# Designing a nanobody against a DUF4160 protein

The target is a DUF4160 domain-containing protein from Bacteroidota, and the sequence used may be just one domain of it. The binder is a 122-residue nanobody, numbered sequentially rather than by an antibody scheme.

Target: MPKLAIYKTLVFFLYAYDLSERMHVHVSNTKSRKGKSAKIWLDTLEVFEQGSLTSKEINTEVKLLEKYGPQIAKRITEFATEGKINVLHLS

Starting binder: QVQLQESGGGLVQAGDSLRLSCTTSGSISSFVSMGWFRQAPGEEREFGASIDDDGETRYADSVKGRFTISRDNAKNTVYLQMNSLKAEDTAVYYCAALELIRRLGLYLKEYWGQGTQVTVSS

The site on the target combines a helical stretch from Lys74 to Glu82, helical Leu19 and Ser20, and the loop residues Glu21, Arg22, Met23 and Asp43. All structures and binding effects here are computed; none is measured.

The starting binder, our first running best, has no reliably predicted position on the target. Each design adds substitutions to the running best and is compared with it.

## Leu106Ala + Tyr107Ser

Neither of these binder CDR3 residues has a known target contact. If you tried Leu106Ala + Tyr107Ser, what would you anticipate for binding?

A predicted decline. The binder still cannot be placed reliably. Shrinking two large side chains may remove useful surface, but no contacts confirm this.

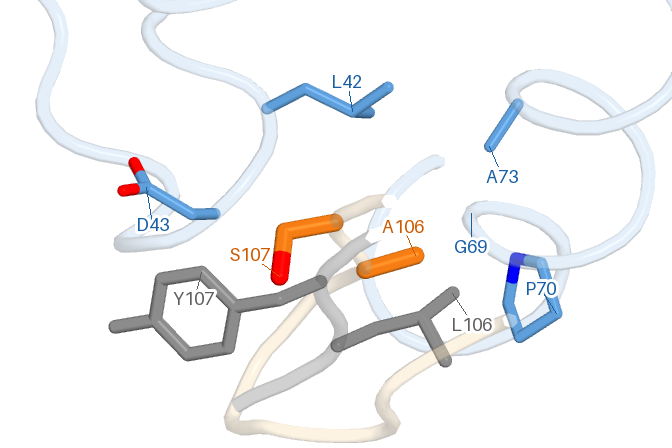
Leu106Ala + Tyr107Ser near target Leu42, Asp43 and Pro70, with the old binder laid onto the new pose, old side chains gray, new ones orange and target residues blue. These views use one predicted model apiece and draw its polar contacts as dashes; only those that persist from model to model count as bonds in the text.

## Ser33Lys + Leu100Pro

Binder Ser33 lies in CDR1 and Leu100 in CDR3, both without established partners. Is Ser33Lys + Leu100Pro a gain or a loss, in your view?

Seemingly a loss, by the prediction. Placement stays uncertain, and the added charge cannot be separated from proline's constraint on the backbone.

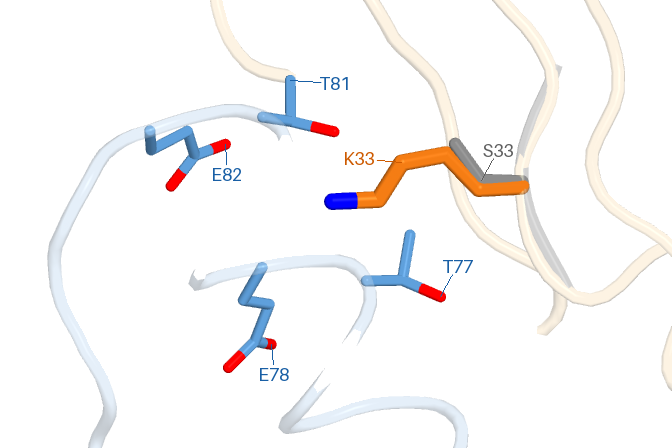
Ser33Lys near target Thr77, Glu78, Thr81 and Glu82, with the old binder laid onto the new pose.

## Val32Pro + Tyr107Arg

The binder's Val32, in CDR1, has no assignable contacts, and neither does Tyr107. Is Val32Pro + Tyr107Arg worth making?

Probably not; binding is predicted to fall. No dependable pose emerges to show which substitution is responsible.

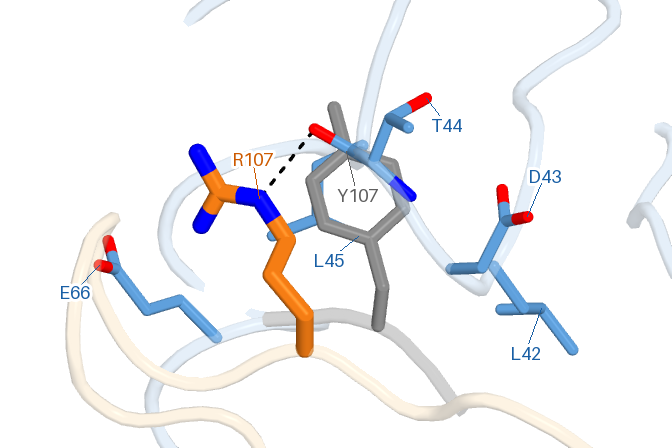
Tyr107Arg near target Asp43, Thr44 and Glu66, with the old binder laid onto the new pose.

## Leu104Ile

What binder Leu104 touches from CDR3 is unknown. Were the binder to carry Leu104Ile, how would it fare against the running best?

Likely worse, the prediction says. Isoleucine is similarly hydrophobic but branches nearer the backbone; with placement unresolved, it is unclear whether that matters.

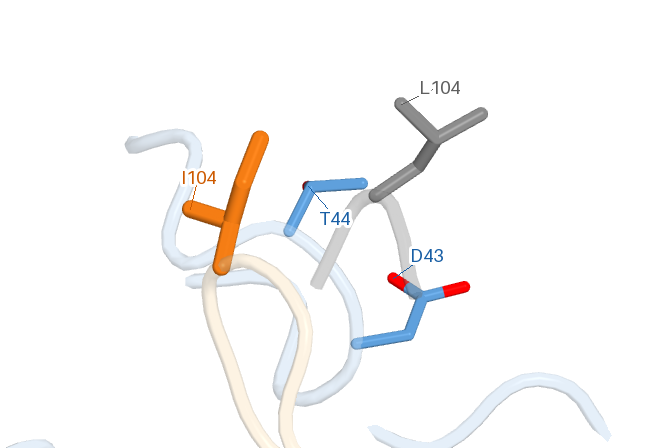
Leu104Ile near target Asp43 and Thr44, with the old binder laid onto the new pose.

## Tyr107His

Binder Tyr107 still has no identified partner. With Tyr107His, would the binder hold the target more firmly?

No, less firmly, as modelled. Histidine offers a smaller, more polar ring, but there are no trustworthy contacts to explain the drop.

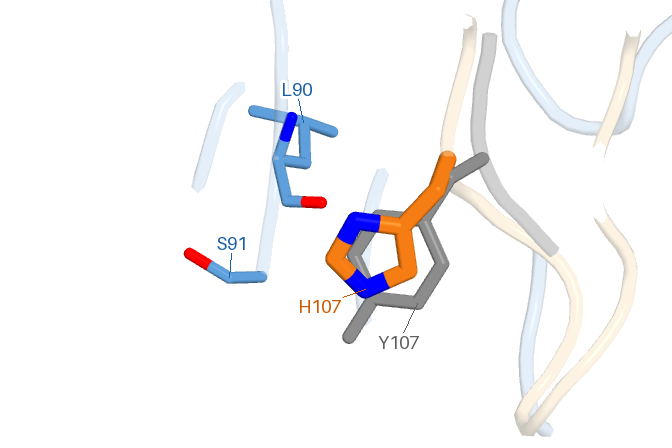
Tyr107His near target Leu90 and Ser91, with the old binder laid onto the new pose.

## Tyr107Met + Leu108Phe

These CDR3 neighbours in the binder both lack defined contacts. What would you anticipate from Tyr107Met + Leu108Phe?

A decline in predicted binding, again without a settled pose. Simply keeping this pair hydrophobic does not appear to be enough.

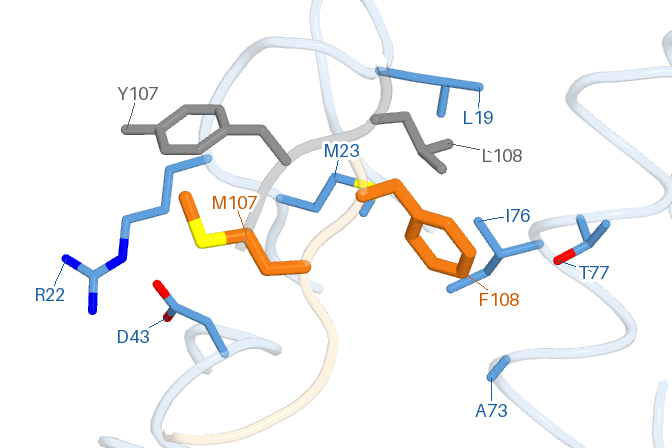
Tyr107Met + Leu108Phe near target Leu19, Arg22, Met23 and Ile76.

## Tyr107Phe

Tyr107Phe removes only the hydroxyl from binder Tyr107, whose surroundings remain uncertain. Would you call it a gain or a loss?

A loss, according to the calculation. The hydroxyl may matter, though no reliable pose shows how. The starting binder remains the running best.

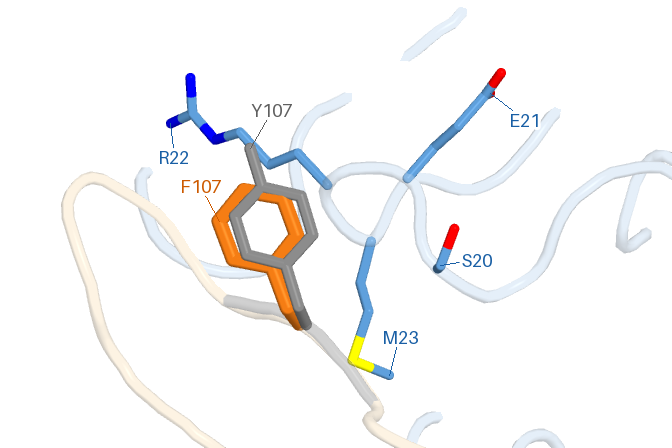
Tyr107Phe beside target Ser20, Glu21, Arg22 and Met23.

## Arg58Lys

Binder Arg58 sits in CDR2, with no known partner. Is Arg58Lys worth a try?

Probably, yes. A gain in binding is predicted, and this design becomes the running best. The binder now takes a defined position, with Lys58 forming salt bridges to target Glu78 and Glu82 and resting against the latter.

These glutamates lie one helical turn apart, so a single positive side chain can reach both. Arginine is positive too, and the contacts do not explain the preference; lysine's slimmer tip may fit more easily.

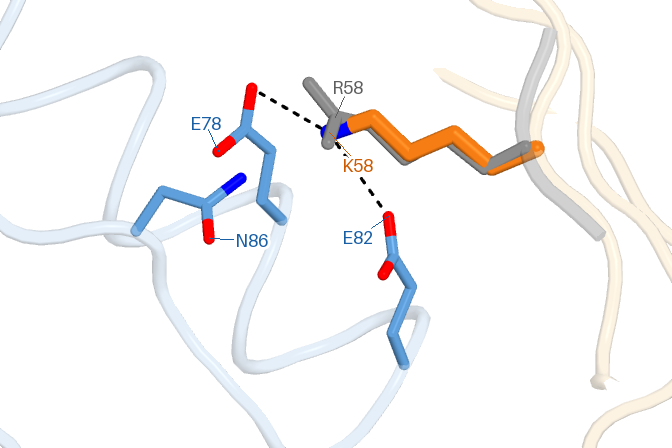
Arg58Lys beside target Glu78, Glu82 and Asn86.

## Tyr107Arg

In the running best, binder Tyr107 lies against target Glu21 and Arg22. How would a binder carrying Tyr107Arg fare by comparison?

Likely far worse, and the predicted pose becomes unreliable. Arginine could in principle pair with Glu21, but it also brings a positive charge toward Arg22 and gives up a flat ring that probably suits this loop.

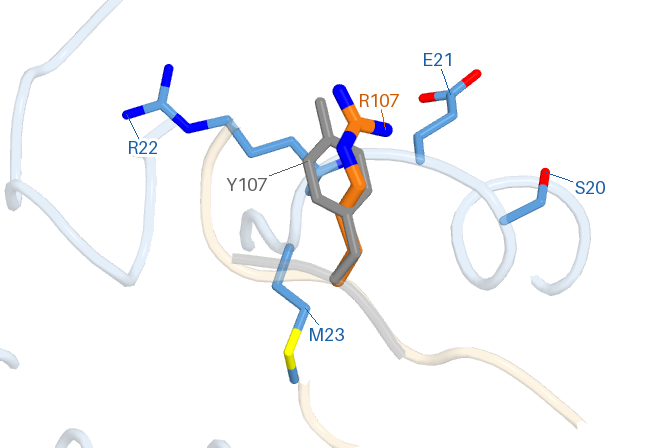
Tyr107Arg beside target Ser20, Glu21, Arg22 and Met23.

## Glu110Phe

Binder Glu110, in CDR3, makes no lasting contact with the target. Would Glu110Phe give a firmer hold?

Yes, a firmer one is predicted, and the substitution is carried forward. Phe110 settles against target Ala80, while binder Ser33 loses a hydrogen bond to target Thr81. Alanine's small nonpolar side chain leaves room for a ring, and covering it plausibly outweighs the lost bond.

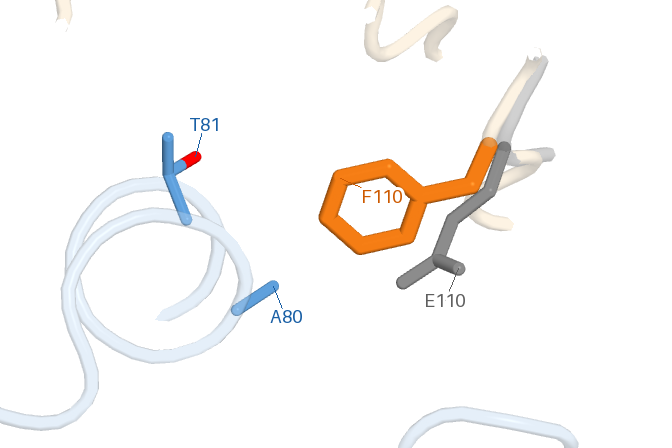
Glu110Phe beside target Ala80 and Thr81.

## Leu106Val

Binder Leu106 nestles against target Met23 and Asp43. Its backbone hydrogen-bonds to the backbone of Met23, and it has a backbone-mediated hydrogen bond with Asp43. What do you expect from Leu106Val?

A steep predicted decline, with no dependable pose left. Valine is shorter and branches next to the backbone, so it may both lose packing and disturb those bonds.

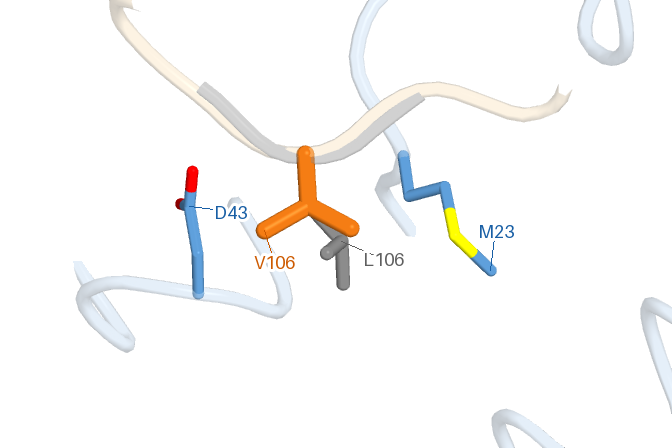
Leu106Val beside target Met23 and Asp43.

## Asp53Trp + Tyr107Glu

In the binder, CDR2's Asp53 grazes target Lys74, while Tyr107 rests on target Glu21 and Arg22. Is Asp53Trp + Tyr107Glu a gain or a loss?

Seemingly a large loss, and the modelled placement is no longer reliable. Tryptophan replaces a negative charge near Lys74 with bulk, while glutamate replaces the ring with a negative charge near Glu21. Either could be at fault.

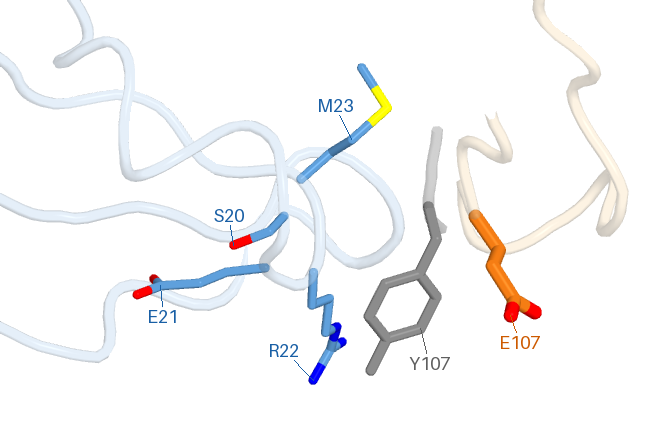
Tyr107Glu near target Glu21, Arg22 and Met23, with the variant laid onto the earlier design's pose.

## Leu98Ile + Gly105Pro

Within the binder's CDR3, Leu98 leans on target Thr77, and Gly105 brushes target Arg22 and Asp43. Is Leu98Ile + Gly105Pro worthwhile?

Probably not; binding is predicted to fall sharply, and the pose becomes uncertain. Proline may distort the backbone just before Leu106, or isoleucine may fit Thr77 poorly.

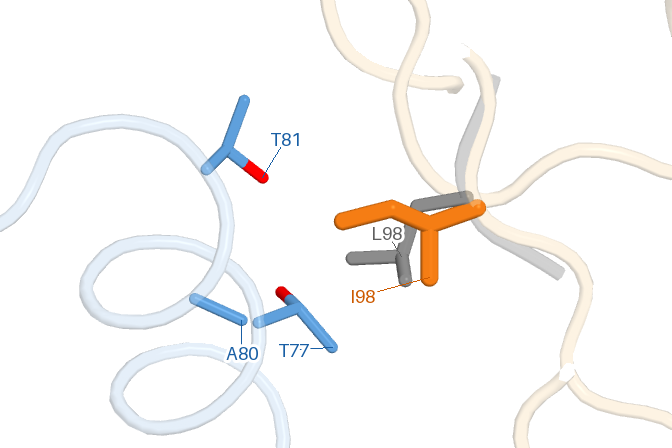
Leu98Ile near target Thr77, Ala80 and Thr81, with the variant laid onto the earlier design's pose.

## Thr57Ile + Leu104Gly

Binder Thr57, in CDR2, has no steady target contact, and Leu104 only skims target Arg22. How would Thr57Ile + Leu104Gly fare against the running best?

Likely better, by the prediction, so both are kept. Ile57 stays clear of the target and Gly104 still just skims Arg22, so the contacts do not explain the gain. Glycine might let CDR3 bend more comfortably, but neither substitution can be credited alone.

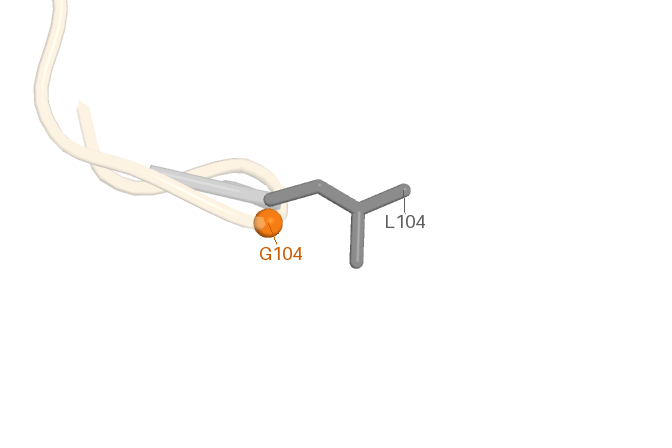
Leu104Gly, with no target residue close enough to be drawn.

## Tyr107Arg

In this updated background, binder Tyr107 again lies along target Glu21 and Arg22. Would Tyr107Arg tighten the hold here?

No, the predicted hold is much weaker. This time the binder can be placed: Arg107 touches Arg22 but loses the packing against Glu21. Like charges side by side may add to the cost. Since even phenylalanine falls short in the starting binder, tyrosine's particular shape and polarity seem to matter.

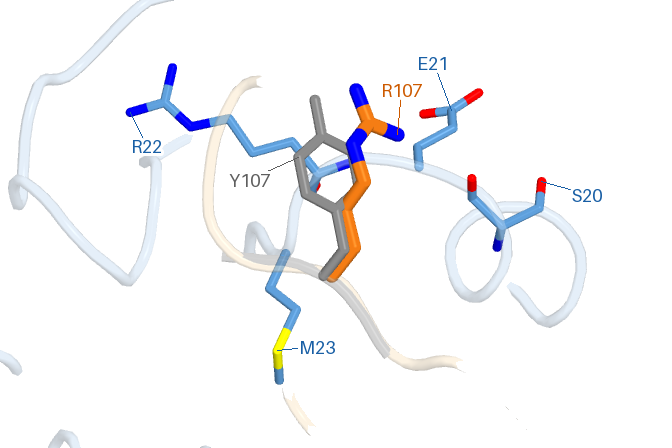
Tyr107Arg beside target Ser20, Glu21, Arg22 and Met23.

## Leu108Gln

Binder Leu108 sits against target Met23. If you tried Leu108Gln, what would you anticipate?

A large predicted decline. Gln108 still reaches Met23, but a polar amide is probably a poor match for methionine's greasy side chain. The same contact can persist with less suitable chemistry.

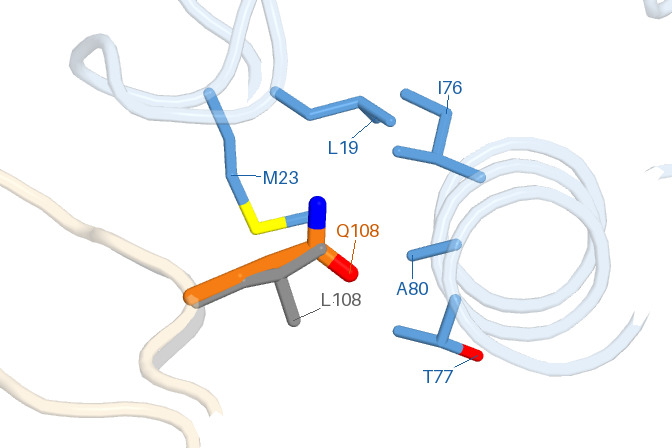
Leu108Gln among target Leu19, Met23, Ile76, Thr77 and Ala80.

## Ser33Thr + Asp52Asn

Binder Ser33 now only lightly touches target Thr81, while Asp52, in CDR2, forms a salt bridge with target Lys74. Is Ser33Thr + Asp52Asn a gain or a loss?

Seemingly a gain in predicted binding, and the pair joins the running best. Thr33 remains in light contact with Thr81, and Asn52 merely grazes Lys74, so the contacts offer no clear explanation. Binder Asp54 and Glu56 both bridge to Lys74 in this design, which may make another negative charge dispensable. The threonine could equally be responsible.

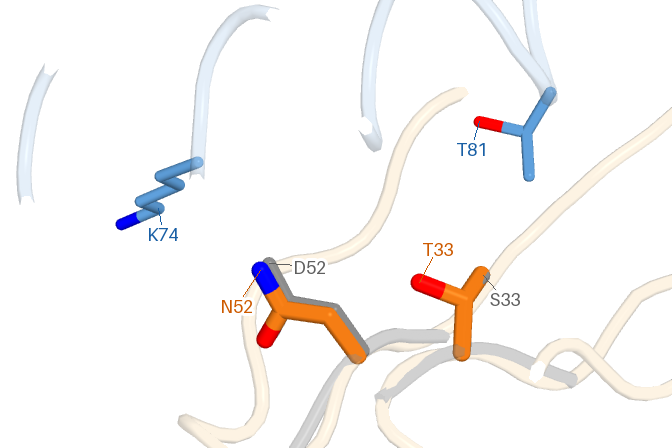
Ser33Thr + Asp52Asn beside target Lys74 and Thr81.

## Ser50Leu + Leu106Gln

The binder's Ser50, in CDR2, brushes target Glu82, and Leu106 keeps its packing and hydrogen bonds with target Met23 and Asp43. Is Ser50Leu + Leu106Gln worth making?

Probably not; a large fall in binding is predicted, and the pose is no longer dependable. Leu50 may crowd Glu82, or glutamine may lack leucine's nonpolar fit. The latter agrees with the valine result, though the effects are not separated.

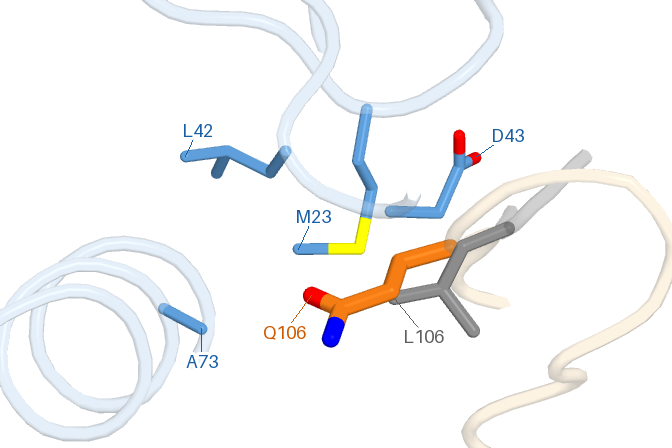
Leu106Gln near target Met23, Leu42, Asp43 and Ala73, with the variant laid onto the earlier design's pose.

## The resulting binder

The best design carries Ser33Thr + Asp52Asn + Thr57Ile + Arg58Lys + Leu104Gly + Glu110Phe. It is predicted to bind far better than the start, with moderate confidence in its interface.

Final binder: QVQLQESGGGLVQAGDSLRLSCTTSGSISSFVTMGWFRQAPGEEREFGASINDDGEIKYADSVKGRFTISRDNAKNTVYLQMNSLKAEDTAVYYCAALELIRRGGLYLKFYWGQGTQVTVSS

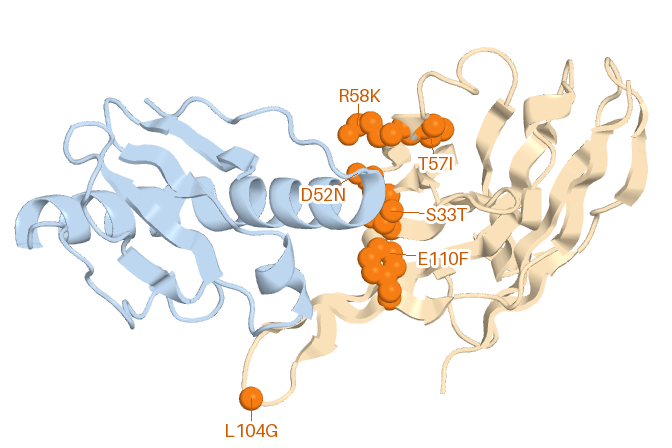
The whole final complex, with the target pale blue, the binder pale orange and side chains that differ from the start as orange spheres.

## What this target wants

Along the target's helix, the predictions favor complementary charge: binder Lys58 pairs with Glu78 and Glu82, while binder Asp54 and Glu56 meet Lys74, although Glu56 also sits near the like-charged Glu78. Nonpolar binder side chains cover the helix too, with Leu98 on Thr77, Phe110 on Ala80, framework Phe37 on Thr81, and framework Phe47 on Thr81 and Glu82.

At the target's loops, they favor binder leucines 100, 106 and 108 around Met23, with Leu106 also making backbone hydrogen bonds and contacting Asp43, and binder Tyr107 across Glu21 and Arg22.

They disfavor replacing Tyr107, especially with a charged residue, shortening Leu106 or making Leu108 polar. Proline in CDR1 or CDR3 also accompanies predicted losses, though always alongside another substitution. The favored course is to preserve binder residues 106 to 108 and refine the fit to the helix.